Designing a minibinder against a Roseibium oxidoreductase

Our target is an SgcJ/EcaC family oxidoreductase from Roseibium, or possibly one domain of it.

Target sequence: MAAFVKAYNAQDAAAVSTFYTDKAALLPPRSKALVGRQAIANHYAQAFQNGVEALIYQVIEIDQAGPGSAVEIGETRVKFKAQSIAGRSIHVWKNVNGEWFIHRDMYHVLAISE

Starting binder sequence: GEEEEEGLSEEERAVRRALRAFVRRFAEWLLEREEDEDADEDIEAALHIYRLVKRRGYRMGPDVDELMERLAARLAQ

Predicted starting complex, target first:
């Protein structure tokens, strides 16, 4: 996650998308699933254009779910214009040829503050 | 359940809602989509998340429990 956060804070949507598997899905809480690396890259590009500036991320728990599979619960804080958005995330990681990628990504907003 | 949540702060209640929402969202998505080569792995991951959240003492509720039973039945096929 450290390299992911670095790419995010550079507002580099293409770099962020490389942390996902080719067929990954990002599941927003109340909108259509975003399937595939390109859809995910477009999502981040749009978020950065709309005013998303930075991410602070802490791992709450990471647990191996099986061979080549891990589940991670994280605590997020996103700076969006003058707002701070606190949230939680779940990442399902998949090992692909010895490297770990995000295969499923879910998030939920907990609070928005100025 | 409800009596357990009575002593919790609003922040803790929000976290519980988020964790339940994750399990529900993932299970619903998996039940709605066409199965592919990743289907069994996805169901195992969803079940793992479900167990992980339950181990933390969070109740999922009968609706989520039913969704997870339906997913588990697919693995038995």
């Amino acid at each position: 996650m450290a390299a992911f956060v670095k790419a995010y804070n550079a507002q580099d949507a293409a770099a962020v998308s490389t942390f996902y598997t080719d067929k990954a899905a990002l599941l927003p809480p109340r909108s259509k699933a975003l399937v595939g690396r390109q859809a995910i890259a477009n999502h981040y590009a749009q978020a950065f254009q709309n005013g998303v500036e930075a991410l602070i991320y802490q791992v709450i728990e990471i647990d191996q779910a099986g061979p080549g599979s891990a589940v991670e619960i994280g605590e997020t804080r996103v700076k969006f214009k003058a707002q701070s958005i606190a949230g939680r995330s779940i990442h399902v990681w998949k090992n692909v040829n010895g490297e770990w990628f995000i295969h499923r990504d879910m998030y939920h907003v907990l609070a928005i503050s100025e | 359940g409800e009596e357990e949540e009575e002593g919790l702060s609003e922040e803790e209640r929000a976290v519980r809602r988020a964790l339940r929402a994750f399990v529900r969202r993932f299970a619903e998505w998996l039940l709605e989509r066409e199965e592919d080569e990743d289907a069994d792995e996805d169901i195992e991951a969803a079940l793992h998340i479900y167990r992980l959240v339950k181990r933390r003492g969070y109740r999922m509720g009968p609706d989520v429990d039913e969704l997870m039973e339906r997913l588990a039945a697919r693995l038995a096929q």

Every structure and binding effect here is predicted by a model, and none is an experimental finding.

We begin with the binder substitutions E37->K and E41->K, and predicted binding is weaker. E37 only grazes target K23, but E41 forms a salt bridge with target K94, and neither new lysine finds a lasting partner. Charge reversal beside K94 is a plausible cost, although links from binder D38 and R55 also disappear. The starting design remains the parent sequence.

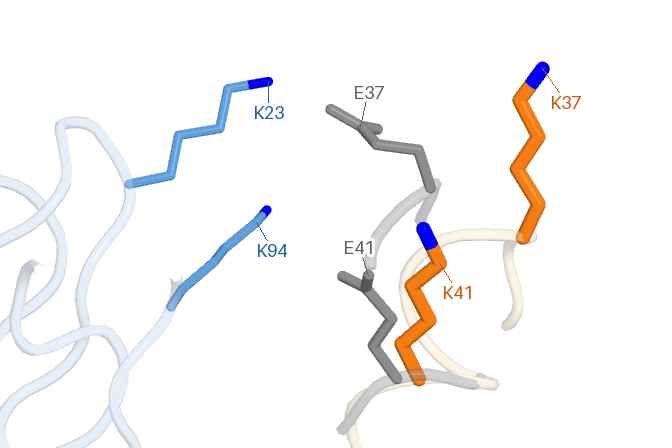
Binder E37->K and E41->K near target K23 and K94, with old side chains gray, new ones orange and target residues blue. The close-ups each come from a single predicted structure, whose polar contacts are dashed; the discussion ignores those that don't recur across predictions.

Round two brings V15->E and V23->I to the binder's second helix, and predicted binding hardly moves. Position 15 gives up its packing on target L110 and just brushes I60, while position 23 has no steady contact either way. New packing from binder A14, A18 and A21 may compensate. Neither substitution is kept.

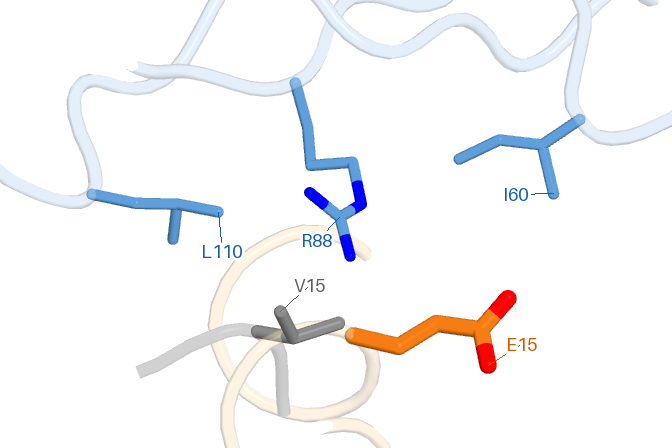
Binder V15->E with target I60, R88 and L110.

With D38->E and R56->T in the third helix, the design performs much like the parent sequence in silico. The longer acid at 38 keeps its links to target K94 and H103 and also reaches R104, while threonine loses the salt bridge to target E61. These changes may cancel, or both may be minor. The parent sequence stays.

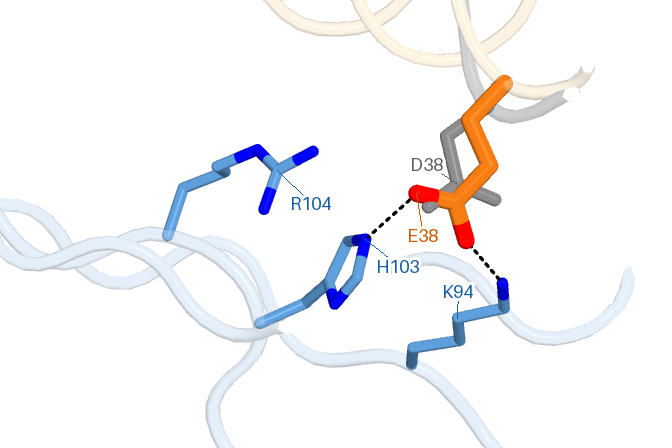
Binder D38->E with target K94, H103 and R104.

Next come R25->Q and E41->V, which leave predicted binding about level and are not retained. Glutamine still rests on target L27 and hydrogen-bonds to the backbone of P28, though no longer to S31. Valine gives up the bridge to target K94, so that bridge looks dispensable.

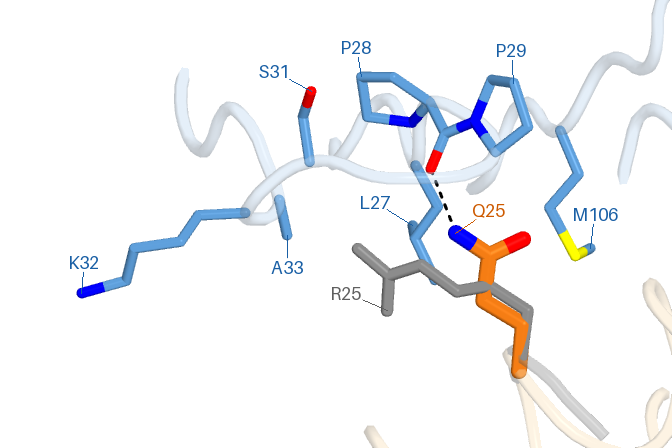
Binder R25->Q with target L27, P28 and S31.

Round five pairs F22->Y with D38->A, and predicted binding is far weaker. Tyrosine keeps the phenylalanine's broad contact with the target strands at R88 to I90 and M106 to H108, even adding backbone hydrogen bonds. Alanine loses target K94 and H103. Either an awkwardly fitting hydroxyl or the missing acid could be responsible, and we discard both.

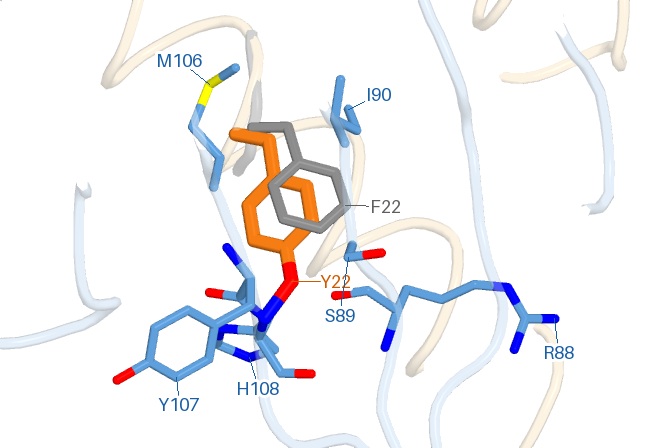
Binder F22->Y against target R88 to I90 and M106 to H108.

The combination of A14->V and F26->S underperforms badly in silico, and the model cannot place the binder reliably. In the parent sequence, A14 skims target L110 and F26 lies against R104 and M106. Replacing a large hydrophobic ring with a small polar group is the likelier cause, but the valine is not cleared. Both are dropped.

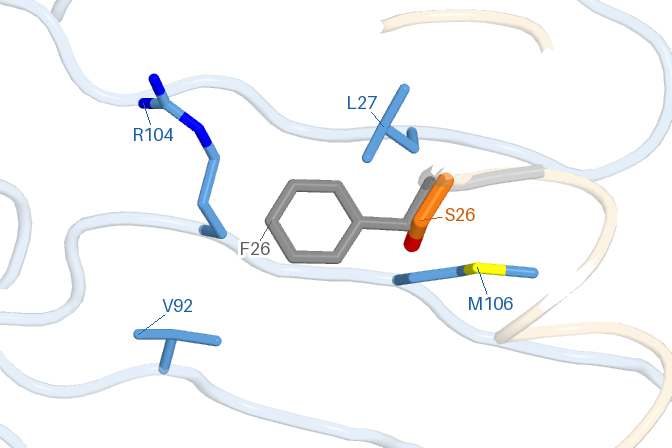
Binder F26->S with target L27, V92, R104 and M106.

Round seven combines V15->E with H48->E, and predicted binding is stronger. This time E15 packs against target R88 and forms a salt bridge with it, as does binder E11. E48 stays against target A65 and V71, but trades a hydrogen bond to D63 for an apparently unfavorable like-charge approach. The acids around R88 may explain the gain, yet V15->E brought none alongside V23->I, so credit goes to the pair. This becomes the parent sequence.

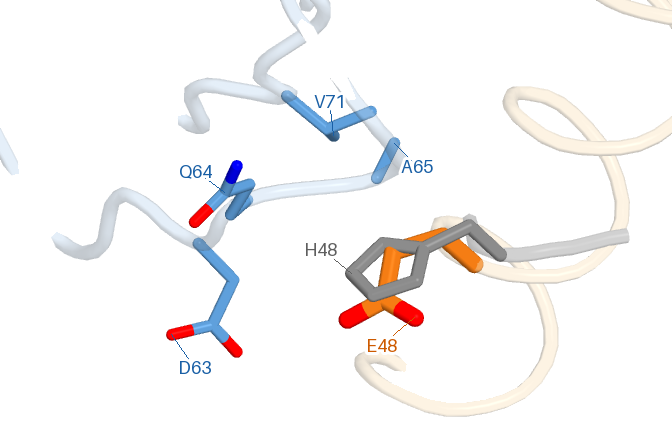
Binder H48->E with target D63, A65 and V71.

Now we try E15->D and R55->E, and the design underperforms in silico. The shorter aspartate still pairs with target R88, although binder E11 lets go. R55 had bridged target E61 and D63, whereas glutamate brings negative charge to that acidic patch. Repulsion seems a reasonable explanation, even with binder R51 picking up D63. We keep neither.

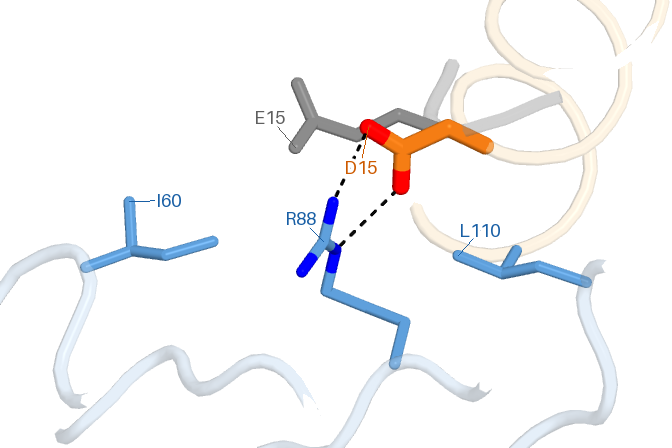
Binder E15->D with target I60, R88 and L110.

For D38->P with E41->Q, predicted binding is essentially unchanged, and the parent sequence stands. Proline makes no lasting contact, and glutamine simply leans on target S69 and K94. Both salt bridges to K94 are gone at little cost, which makes the tyrosine a stronger suspect in round five.

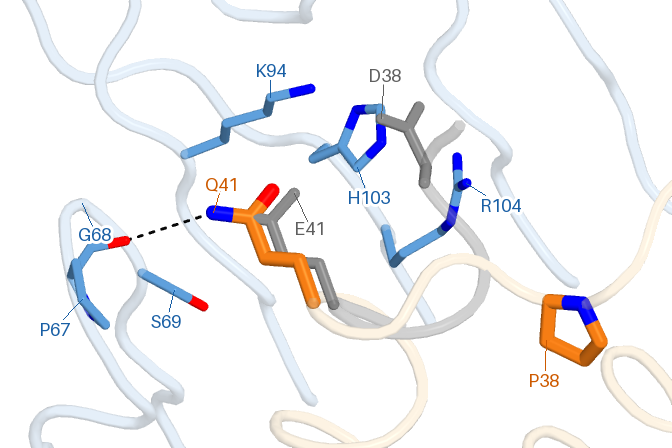
Binder D38->P and E41->Q with target S69, K94 and H103.

Round ten introduces E15->M and D42->Q, and predicted binding weakens sharply. Methionine leaves target R88 for I60 and I73. Glutamine still hydrogen-bonds to target R104, but cannot supply the aspartate's charge. Losing salt bridges to both arginines probably matters, though we cannot divide the cost. The pair is set aside.

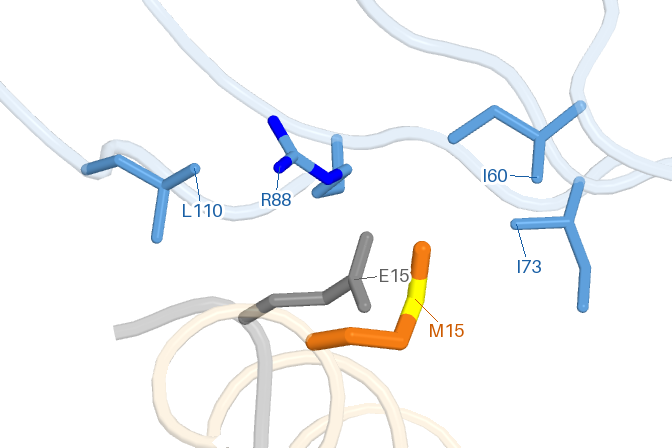
Binder E15->M with target I60, I73, R88 and L110.

When we make E41->H and A45->I, the result underperforms the parent sequence in silico and is not kept. Histidine exchanges the bridge to target K94 for a hydrogen bond to S69, and isoleucine sits on target V92 as alanine did. Binder E11 and E15 both lose their bridges to target R88, suggesting that extra bulk at 45 shifts the whole binder.

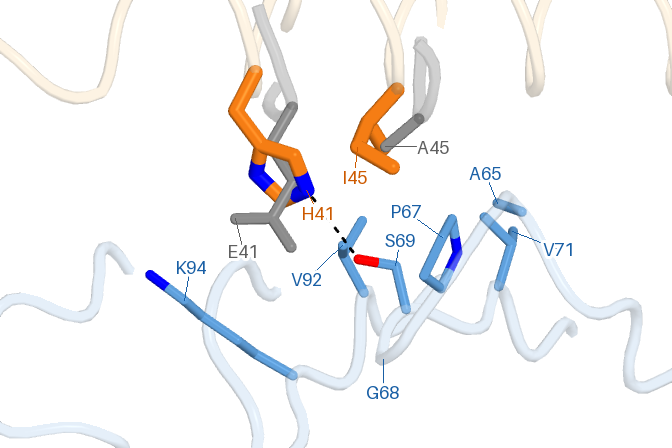
Binder E41->H and A45->I with target S69, V92 and K94.

Round twelve takes A18->Y together with F22->T. Predicted binding is weaker, so the parent sequence holds. Tyrosine extends from target H108 to L110, which binder A14 no longer touches. Threonine retains only I90 and M106 from the broad target patch that phenylalanine covered. That contact, lost without replacement, may be the problem, as may crowding at 18.

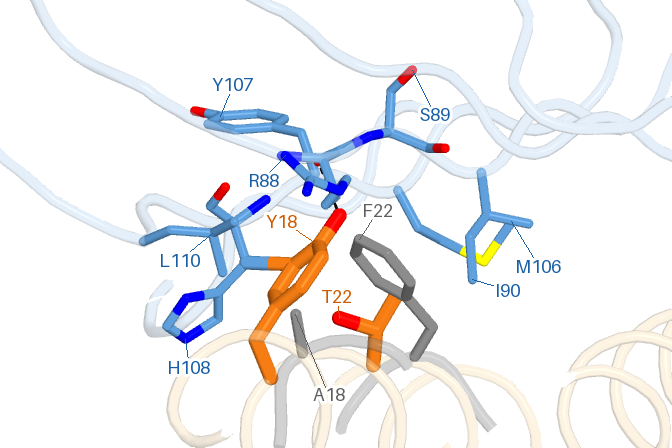
Binder A18->Y and F22->T with target I90, M106, H108 and L110.

After D42->Y and R55->Y, predicted binding is much weaker, and no trustworthy binding position emerges. The original residues bridged target R104 and the E61 and D63 patch, respectively. Bulky neutral rings can replace neither charge pairing, which plausibly explains the drop. We leave both behind.

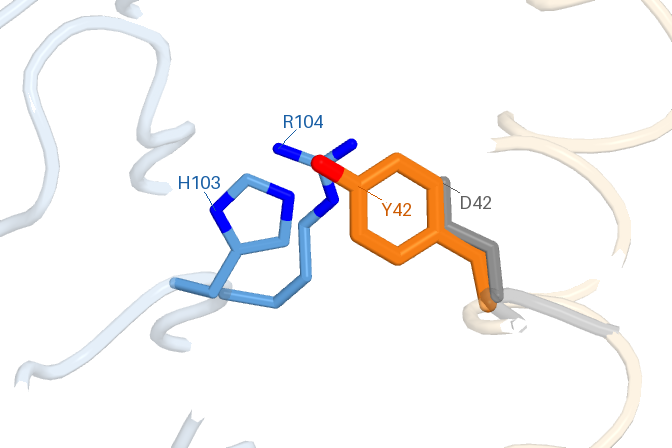
Binder D42->Y, laid onto the parent sequence's pose, with target H103 and R104.

Round fourteen tests F26->L with E41->Q, and the design ties with the parent sequence in silico, without replacing it. Leucine keeps target M106 but loses V92 and R104, while binder R25 also settles against M106. Glutamine again rests on target S69 and K94. Position 26 apparently can do without a ring if it stays hydrophobic.

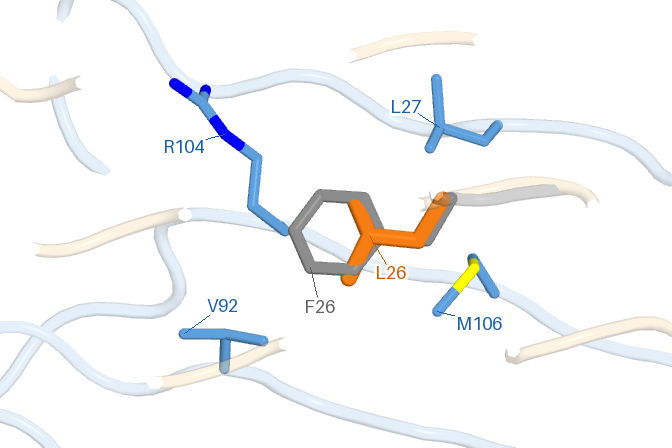
Binder F26->L with target V92, R104 and M106.

With R25->E and F26->Y, predicted binding comes out weaker. Glutamate abandons target L27 and the loop backbone at P28 and S31, and hydrogen-bonds to H108 instead. Tyrosine keeps target R104 and M106 but loses V92. The tolerated glutamine at 25 kept part of its hold on the loop, so releasing it entirely may be costly. Neither substitution carries forward.

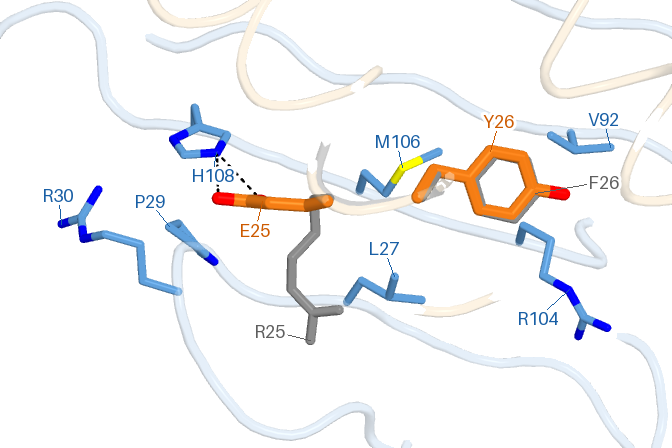
Binder R25->E and F26->Y with target L27, V92, R104, M106 and H108.

Round sixteen joins F22->N and L52->M, and this design outperforms the parent sequence in silico. Asparagine covers less surface than phenylalanine, but it hydrogen-bonds to the backbone of target R88 and Y107 and stays against I90 and M106. Binder L19 now packs on R88 and I90, and A21 on H108. Methionine adds target V71 and I73 to leucine's contacts with E61 and D63. Perhaps asparagine supplies the backbone bonds that threonine lacked, without tyrosine's bulk, though methionine could equally account for the gain. Both enter the parent sequence.

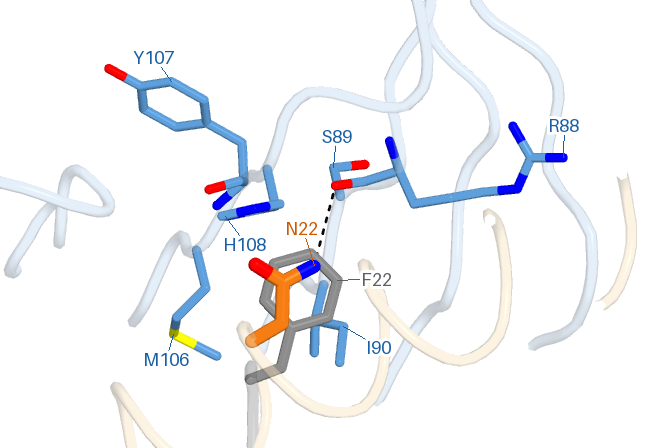
Binder F22->N with target R88, I90, M106 and Y107.

Then come V23->I and K54->R, and predicted binding is stronger. Position 23 only brushes target I90 before and after, and position 54 makes no steady target contact with either side chain. Binder F26 does gain target L27, but the contacts offer no clear explanation. We carry both forward.

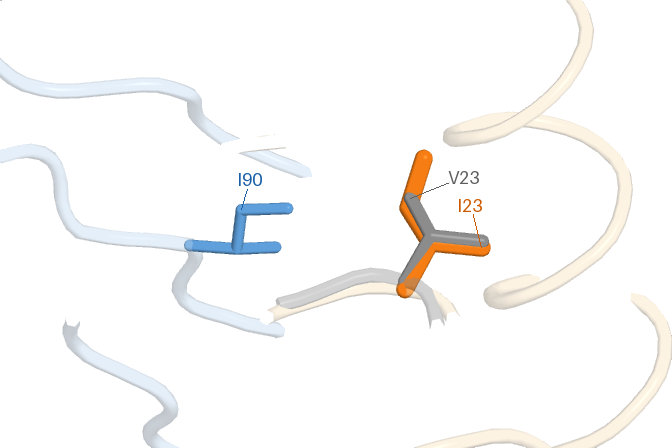
Binder V23->I beside target I90.

In round eighteen, A14->E and R56->Y give weaker predicted binding. Glutamate loosens the alanine's packing on target L110. Tyrosine turns the salt bridge with target E61 into a hydrogen bond and rests on I73, while binder D38 loses its bridge to R104. Threonine at 56 was tolerated, so the charge at 14 or the ring's bulk seems likelier to matter than the lost E61 bridge. Neither is adopted.

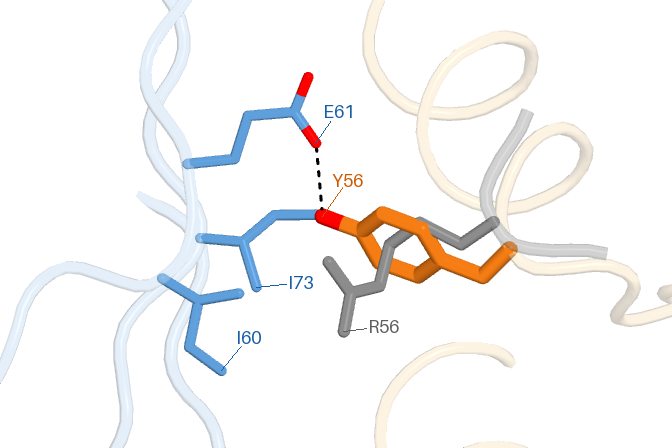
Binder R56->Y with target I60, E61 and I73.

The best design is therefore the one from round seventeen, carrying V15->E, F22->N, V23->I, H48->E, L52->M and K54->R. It far outperforms the starting design in silico, and its interface is predicted with confidence.

Final binder sequence: GEEEEEGLSEEERAERRALRANIRRFAEWLLEREEDEDADEDIEAALEIYRMVRRRGYRMGPDVDELMERLAARLAQ

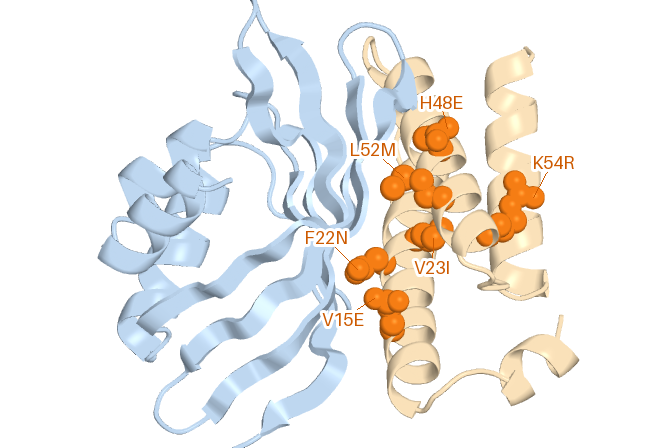
The final complex, with the target pale blue, the binder pale orange and side chains that differ from the start as orange spheres.

So what does this target want? Since the substitutions came in pairs, our reading of any single position is an inference. The predictions favor two helices laid across the target's strands, with a largely hydrophobic center. Binder 26 suits phenylalanine or leucine against target M106, and methionine at 52 reaches target V71 and I73. Binder L19, W29 and I49 add packing, though they were never varied. At 22, the predictions favor asparagine bonding to the backbone of target R88 and Y107, and at 25, arginine or glutamine holding the loop at target P28.

Around that center, they favor complementary charges: glutamate at binder 15 for target R88, aspartate at 42 for R104, and arginine at 55 for E61 and D63. Glutamate at 48 belongs to the best design despite lying near target D63, while the salt bridges from binder 38, 41 and 56 look optional. The predictions argue against removing the charge at 42 or 55, putting lysine beside target K94, placing serine at 26 or tyrosine or threonine at 22, and, more tentatively, enlarging the alanines at binder 14, 18 and 45.